Scientist: The target is a Mycobacterium protein of the histidine kinase-, DNA gyrase B-, and HSP90-like ATPase family, possibly just one domain of it: MITSVGVARYVPAHPTRESALRAVAAVSLHGRRRSRAQLPATAVSVRVARSLIQAWLTAWARSDLAAAAATVATVLVENVLAHTDSAPVLVLENYRDTVTVAVEDNSHRPAVRHEDAGRGAEMLSGLAIVAALCRAWGSMPTSSGKTVWALVGPENGF

The starting design is a 90-residue minibinder: SKKKIKKKRKMFRKLLKELKKSKNPDEFPESLPPFYKLFKILAKVLGDLFDIFDNLDDDDEEEEEVLAFLEDDIDYYFNFFKKVIKKLRQ

Folding the sequences together gives this model.
């Protein structure tokens, strides 16, 4: 059974105030903070992703990880735009001193997994940047496509 | 904007030379922080981006959009590259 990352397939770009307050409260209760945004299927998505990550991590008092997270998001969003026609969905989650950057698309073509990668298995120089900036990264199939995720730790703080 | 990118390429080359002079390649064993590995990857990516930019025709309207996107990419990765170099010098 293939399940979609981010169980909710719908994340409003502009949630109501009441919905946004409930989402923030739920994240705080479990010690996790999560935000999700639909990005346009154009090159402007890269700038939007960087801006969102900076704003979210500032709000979460984790600006120390903003440069690494924004760079990971740049690579992941660029890969979606280069290899798919889909509009990417950006997900950012903070738990304690780590941040997970995830990008969803509608392509079932898996990204190259790098946890034990030999150098010959890396097809894109961008994913090499991700591998160097994170503790782990992976690709998970979803019913409509895939999610590529990367876990960034405080050792990559700038 | 070709002028701005050419200036960045000169700064990029200068930074590479300065780091090479201040660091012996043998001073970066595999136990070094991941920033040295990241530095090498970013240096190659930036070099490739500069080469691609130099080979595009700014008089071609189709290539003008590609040049604008590429310029934004170069600017972002170059600024991040400078952050990585700052970490390596500490």
């Amino acid at each position: 059974m293939i399940t979609s990352v981010g169980v909710a397939r719908y994340v409003p770009a502009h949630p109501t105030r009441e919905s946004a307050l409930r989402a923030v409260a739920a994240v705080s209760l479990h010690g996790r903070r999560r935000s999700r945004a639909q990005l346009p299927a154009t090159a402007v998505s890269v700038r939007v992703a960087r801006s969102l990550i900076q704003a979210w991590l500032t709000a979460w008092a984790r600006s120390d990880l903003a440069a690494a997270a924004a760079t990971v998001a740049t690579v992941l969003v660029e890969n979606v735009l280069a290899h798919t026609d889909s509009a990417p969905v950006l997900v950012l989650e903070n738990y304690r001193d780590t941040v997970t950057v995830a990008v969803e698309d509608n392509s079932h073509r898996p990204a190259v997994r790098h946890e034990d990668a030999g150098r010959g298995a890396e097809m894109l120089s961008g994913l090499a940047i991700v591998a160097a900036l994170c503790r782990a990264w992976g690709s998970m199939p979803t019913s409509s496509g895939k999610t590529v995720w990367a876990l960034v730790g405080p050792e990559n703080g700038f | 904007s070709k002028k701005k990118i050419k200036k960045k390429r000169k700064m990029f080359r200068k930074l590479l030379k300065e780091l090479k002079k201040s660091k012996n390649p043998d001073e970066f064993p595999e136990s070094l922080p991941p920033f040295y590995k990241l530095f090498k990857i970013l240096a190659k990516v930036l070099g490739d981006l500069f080469d691609i930019f130099d080979n595009l025709d700014d008089d071609d309207e189709e290539e003008e959009e590609v040049l604008a996107f590429l310029e934004d990419d170069i600017d972002y990765y170059f600024n991040f590259f400078k952050k990585v170099i700052k970490k390596l010098r500490q």

How does it sit on the target?

Colleague: Every complex here is a computed model, so both structures and outcomes are predictions rather than measurements. The binder's helix 2 lays L38, I41 and L42 on a hydrophobic patch formed by target A128, I129, A132 and L133. Along helix 3, binder D72 pairs with target R47 and R50, while binder Y76, Y77 and F80 cover the area around target T71 and T74. Binder F35, in a loop, joins F80, K83, V84 and K87 around the target's F158.

Scientist: With that design as the reference, what does V45→N do?

Colleague: The modelled interface deteriorates sharply. This helix 2 valine only grazes target S125 and I129, as does the asparagine, but binder K87 loses its hydrogen bond to the backbone of target G157. An amide beside I129 may give up water without finding a polar partner in return.

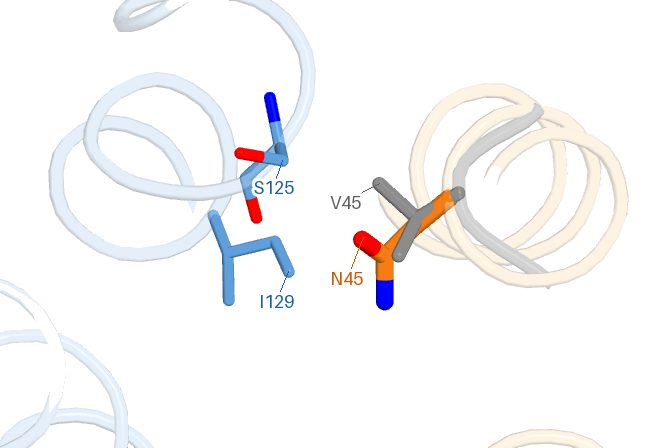
V45→N near target S125 and I129, with the old side chain gray, the new one orange and target residues blue. These views use one predicted model apiece and draw its polar contacts as dashes; a bond that most other predictions lack is treated as absent in the text.

Scientist: What about F80→N, on helix 3?

Colleague: It makes the modelled interface deteriorate greatly. Phenylalanine spans target A67, T71, L133 and F158. Asparagine keeps F158 and hydrogen-bonds to T71, but leaves the other two, and binder Y76 and Y77 stop packing against target T74. The new bond apparently cannot replace the hydrophobic cover.

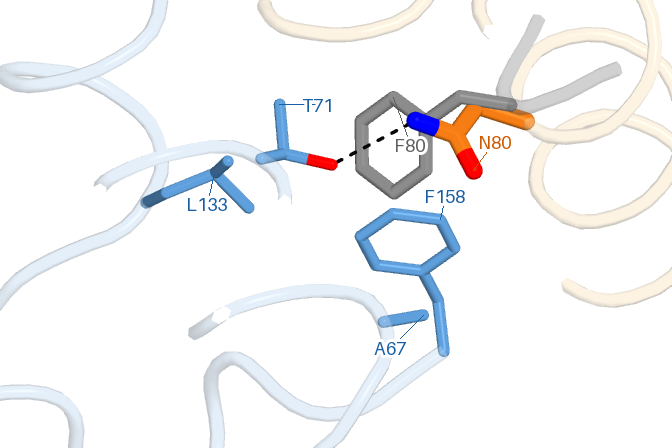
F80→N with target A67, T71, L133 and F158.

Scientist: How does F35→N/L42→E/V45→S/Y76→E fare?

Colleague: The modelled interface deteriorates so far that the binder has no reliable placement. In the reference, binder F35 meets target F158, L42 meets target I129, and Y76 hydrogen-bonds to target T71. Polar and charged replacements probably strip away too much nonpolar surface, though no single substitution can be blamed.

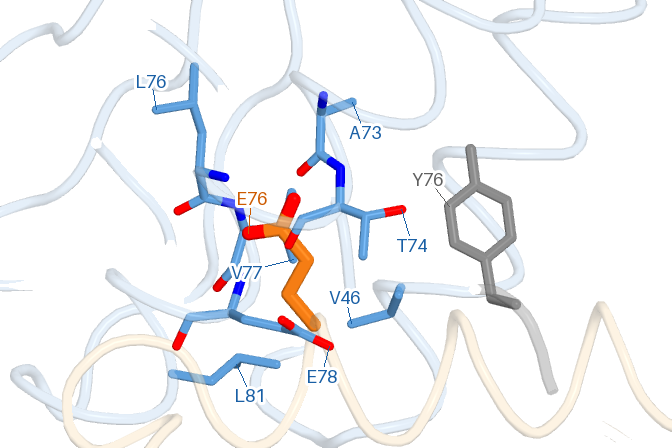
Y76→E, overlaid on the reference pose, near target V46, T74 and E78.

Scientist: And F69→M/D73→N/Y76→W/K87→I?

Colleague: There is a severe deterioration of the modelled interface, leaving no trustworthy pose. All four lie on helix 3, where F69 rests against target A43 and E78. Neutralizing D73 should ease repulsion from target E78, but the variant also removes the Y76 hydroxyl and K87 amine, so lost hydrogen bonds or tryptophan's bulk might outweigh that.

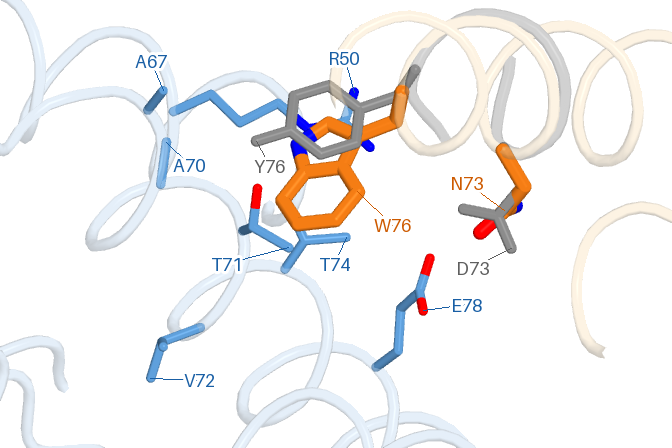
Y76→W and D73→N, overlaid on the reference pose, with target R50, T71, T74 and E78.

Scientist: What happens with P34→K/F35→H/L38→M/D72→R?

Colleague: The modelled interface deteriorates drastically, and the new contacts are uncertain. Binder D72 normally forms salt bridges with target R47 and R50, so arginine would put a positive charge beside two others. That is a plausible cause, although the packing of binder F35 and L38 may suffer too.

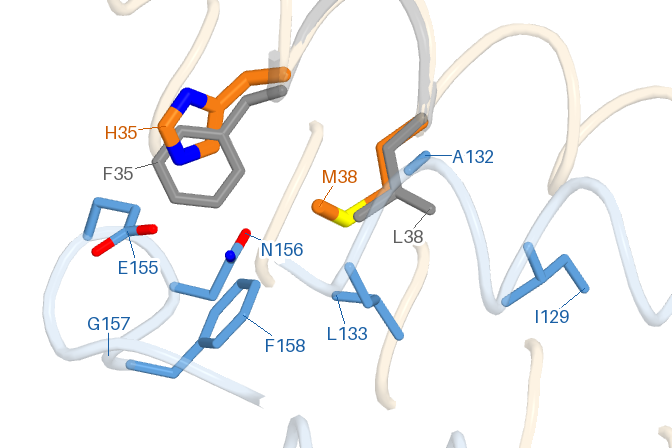
L38→M and F35→H, superimposed on the reference pose, with target A132, L133 and F158.

Scientist: What comes of P34→L/D72→S/V84→P/K87→R?

Colleague: A large deterioration of the modelled interface, with no dependable arrangement. Serine cannot supply the salt bridges of binder D72. Proline, lacking a backbone NH, may also distort helix 3 just where V84 and K87 meet target F158.

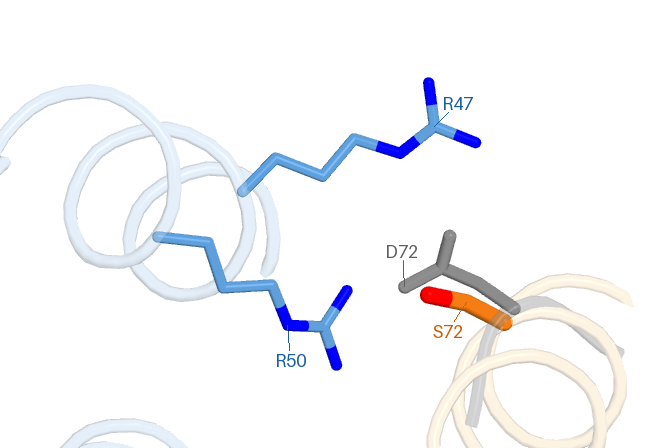
D72→S, overlaid on the reference pose, with target R47 and R50.

Scientist: How about L38→F alone?

Colleague: The modelled interface deteriorates steeply, and the binder cannot be placed with confidence. This helix 2 leucine fits against target A132 and L133. Phenylalanine is also hydrophobic, so the likely problem is shape: a broad, rigid ring may not fit where a branched chain does.

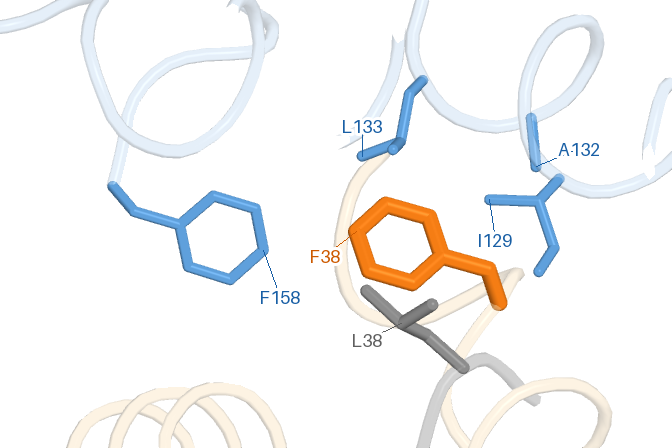
L38→F with target I129, A132, L133 and F158.

Scientist: What does L38→Y/Y77→E/F80→Y/K83→L give?

Colleague: The modelled interface deteriorates heavily, without a credible pose. Binder Y77 ordinarily lies against target T74 and I129 and hydrogen-bonds to target E78, which a glutamate would tend to repel. The tyrosines at 38 and 80 also bring bulk and hydroxyls toward target L133. These possible costs cannot be separated.

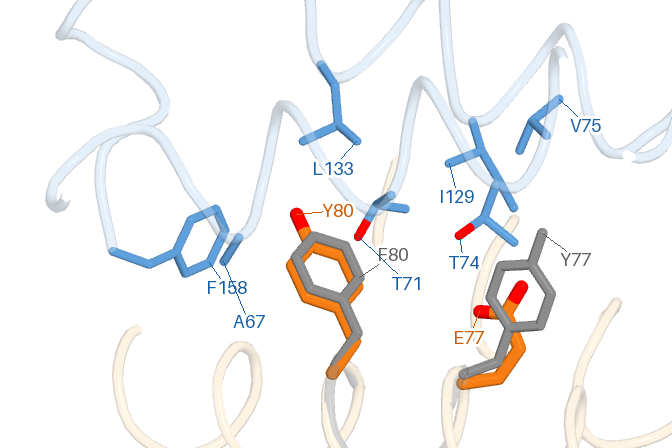
F80→Y and Y77→E, overlaid on the reference pose, with target T71, T74, I129 and L133.

Scientist: And F35→Y/K83→P/V84→I/K87→R?

Colleague: Here the modelled interface deteriorates greatly, and the binding position is unresolved. All four original residues contact target F158. Three substitutions are conservative, which makes the proline within helix 3 the natural suspect, but this variant does not isolate it.

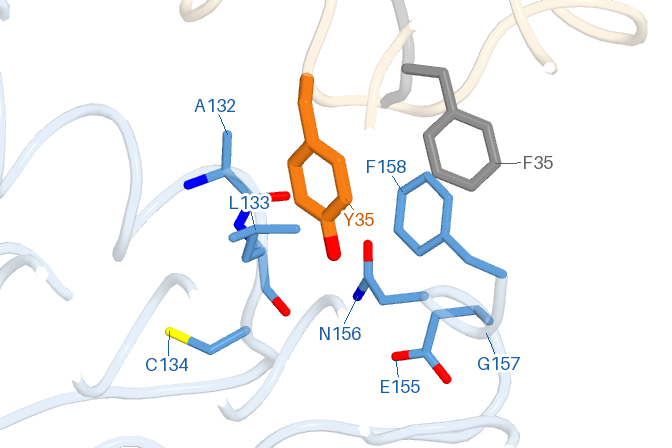
F35→Y, superimposed on the reference pose, near target E155, G157 and F158.

Scientist: What is the effect of I41→A?

Colleague: The modelled interface improves, and this variant becomes the reference. Alanine retains isoleucine's contacts with target A128 and I129, while binder L38 and V45 now pack against I129 as well. The smaller side chain may let helix 2 settle more snugly, bringing its neighbors onto the patch.

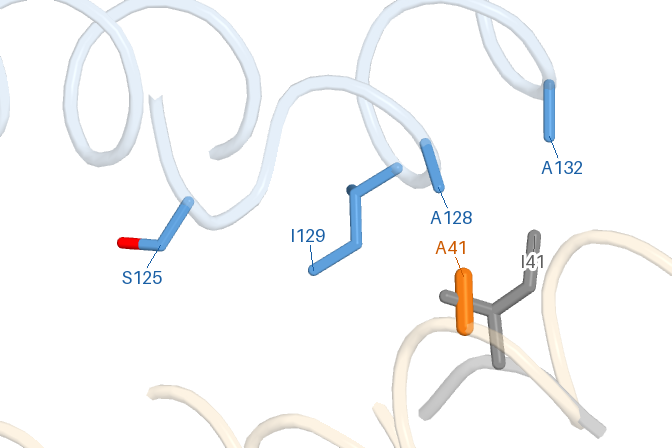
I41→A with target S125, A128, I129 and A132.

Scientist: With A41 carried forward, what does F80→H do?

Colleague: The modelled interface deteriorates markedly. Like asparagine, histidine hydrogen-bonds to target T71 and keeps F158 but gives up A67 and L133. Binder L38 also loses its hold on target I129. A ring alone seems insufficient, suggesting that this site prefers a nonpolar side chain.

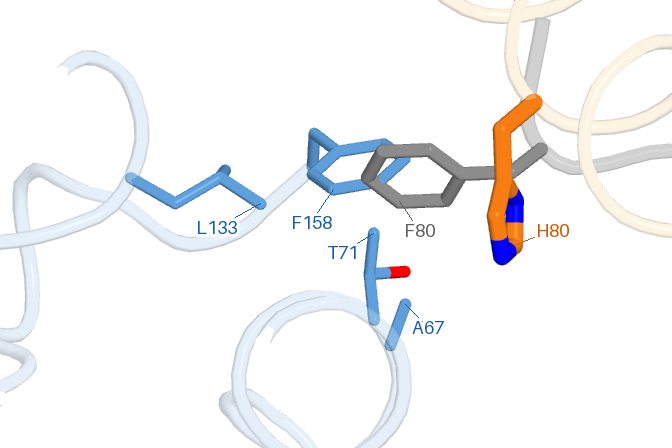
F80→H with target A67, T71, L133 and F158.

Scientist: How does V45→L/Y76→F/F80→I/V84→I compare?

Colleague: The modelled interface is essentially unchanged in quality, so the reference stays. Binder L45 still meets target I129, and I84 still meets target F158. Binder F76 preserves tyrosine's packing without its hydrogen bonds to target T71, while I80 retains only target F158. These nonpolar exchanges appear tolerable together, although gains could be masking losses.

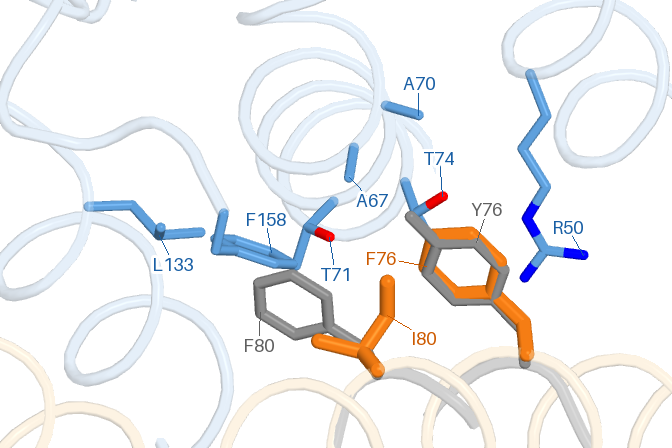
Y76→F and F80→I with target R50, T71, L133 and F158.

Scientist: What about F35→Y/D73→G/Y76→R/F80→K?

Colleague: The modelled interface deteriorates severely, and no convincing pose emerges. In this reference, binder D73 forms a salt bridge with target R50. Glycine removes that charge and may loosen the helix, while arginine at 76 would approach the same R50 and lysine at 80 would face largely nonpolar surroundings.

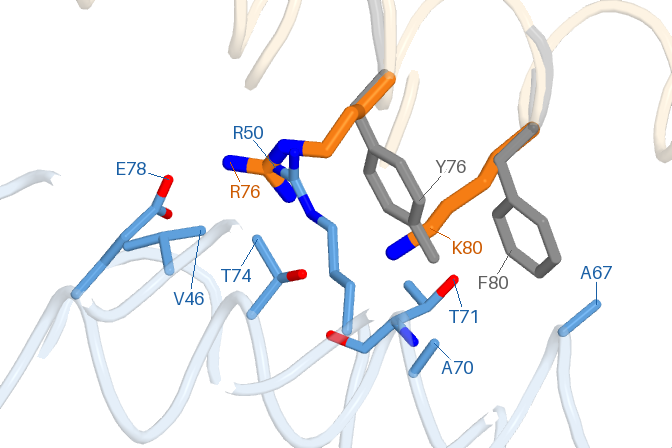
Y76→R and F80→K, overlaid on the reference pose, with target R50, A67 and T71.

Scientist: And D73→A by itself?

Colleague: That brings a large deterioration of the modelled interface. Aspartate pairs with target R50 despite lying near the like-charged target E78. Alanine merely brushes E78, and binder D72 now sits close to that acid instead. Losing the polar link to R50 probably costs more than any relief from repulsion gains.

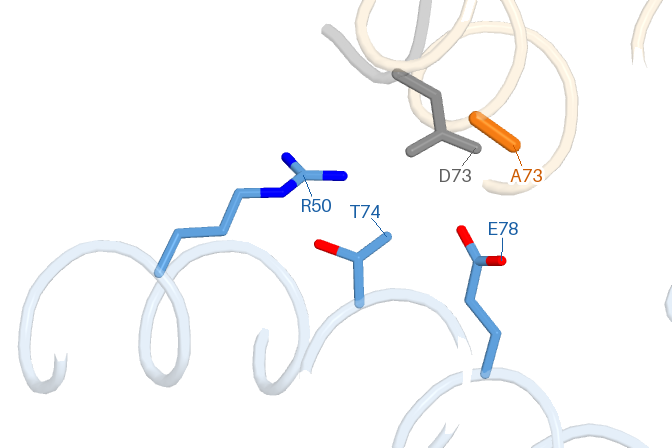
D73→A with target R50, T74 and E78.

Scientist: Where does K37→L/L38→I/A41→Y/F69→L lead?

Colleague: The modelled interface deteriorates sharply, with the pose left in doubt. Binder A41 sits against target A128 and I129, where tyrosine could wedge the helices apart. However, the variant also changes the branching of binder L38 and removes the F69 ring from beside target A43 and R47, so the cause remains open.

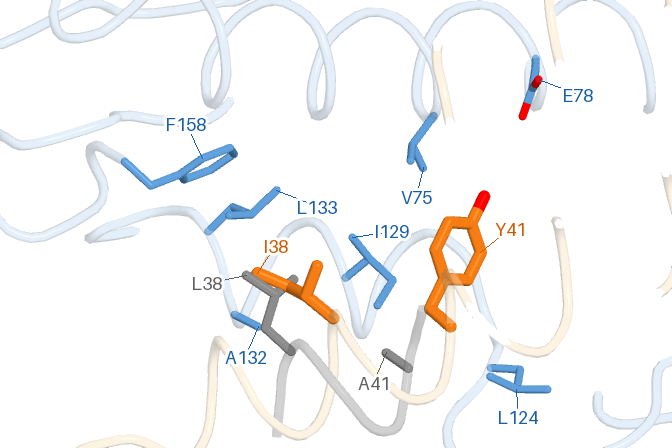
A41→Y and L38→I with target L124, I129, A132 and L133.

Scientist: What happens with F35→Y/L42→V/I52→R/Y76→F?

Colleague: The modelled interface improves, and all four substitutions enter the reference. Binder Y35 keeps target F158 and adds a hydrogen bond to the backbone of target E155. On helix 2, V42 retains target I129, and R52 skims target E122, where isoleucine has no steady contact. Binder F76 stays against target R50, A70 and T71, but loses T74 and the hydrogen bonds to T71. Binder Y77 also loses its bond to target E78. The new backbone bond may help, but credit belongs to the set.

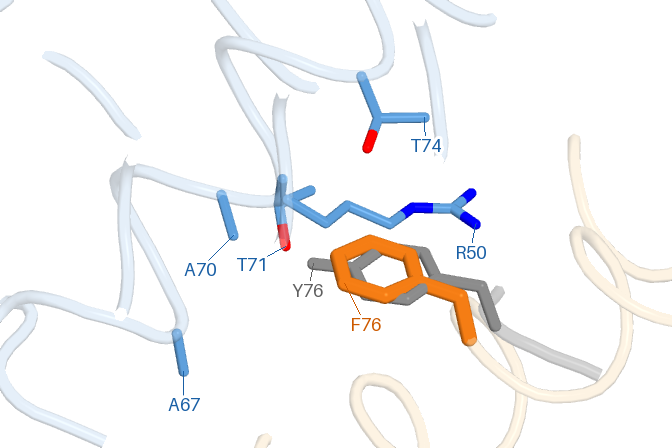
Y76→F with target R50, A67, A70, T71 and T74.

Scientist: From there, what does Y35→F/A41→V/V45→F/D73→V do?

Colleague: The modelled interface deteriorates greatly. Binder position 35 loses its bond to target E155, and 73 its salt bridge to target R50. Binder V41 keeps alanine's contacts, while F45 reaches target L124 and G126 as well as I129. Binder F80 and K83 both leave target A67. The added packing apparently fails to offset these losses.

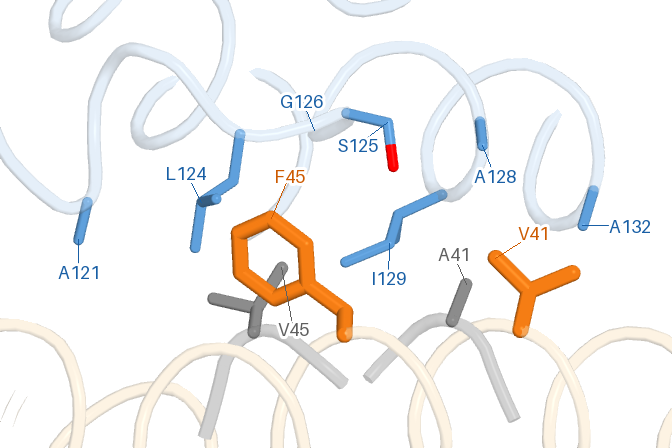
V45→F and A41→V with target L124, G126, A128 and I129.

Scientist: And D73→Q?

Colleague: The modelled interface holds about steady, and the reference keeps D73. Glutamine replaces the salt bridge with hydrogen bonds to target R50 and E78, while binder D72 gains a salt bridge to R50. Set beside the alanine result, this suggests that position 73 needs a polar connection but not necessarily a charge.

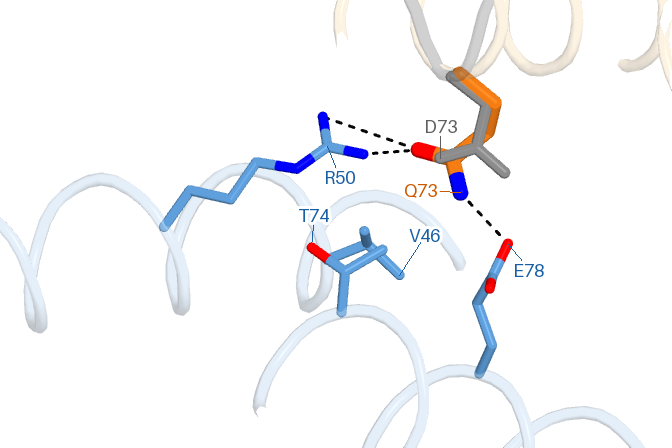
D73→Q with target V46, R50, T74 and E78.

Scientist: Which design comes out best overall?

Colleague: The one carrying F35→Y/I41→A/L42→V/I52→R/Y76→F. Its interface is confidently predicted and improves on the start. Its sequence is: SKKKIKKKRKMFRKLLKELKKSKNPDEFPESLPPYYKLFKAVAKVLGDLFDRFDNLDDDDEEEEEVLAFLEDDIDFYFNFFKKVIKKLRQ

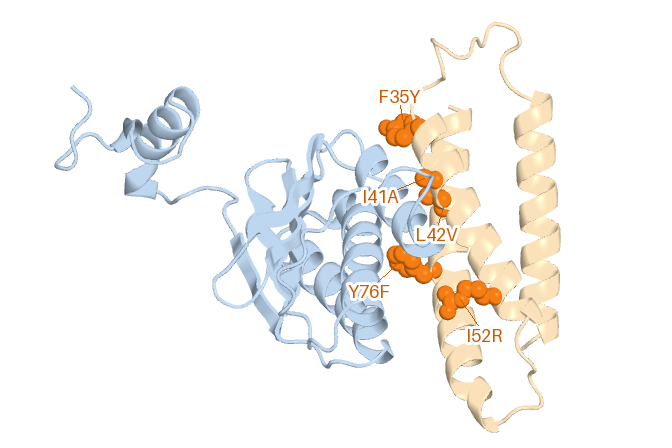
The final complex, with the target pale blue, the binder pale orange and side chains that differ from the start as orange spheres.

Scientist: So what does this target want from a binder?

Colleague: The predictions favor compact, nonpolar side chains on helix 2, facing the patch around target I129: leucine at 38, alanine at 41, and aliphatic residues at 42 and 45. On helix 3, they favor phenylalanine or tyrosine at 76 and a hydrophobic residue at 80, with Y77 retained alongside. Target F158 is held by binder Y35, L38, F80, K83, V84 and K87, with Y35 and K87 also bonding to the nearby target backbone.

Facing target R47 and R50, the favored designs keep aspartate at 72 and aspartate or glutamine at 73. Single substitutions argue against phenylalanine at 38, asparagine at 45, alanine at 73 and polar residues at 80. Prolines in helix 3, charges at 76, loss of the acid at 72 and a large ring at 41 also look unfavorable in the predictions, though that evidence comes only from combined substitutions.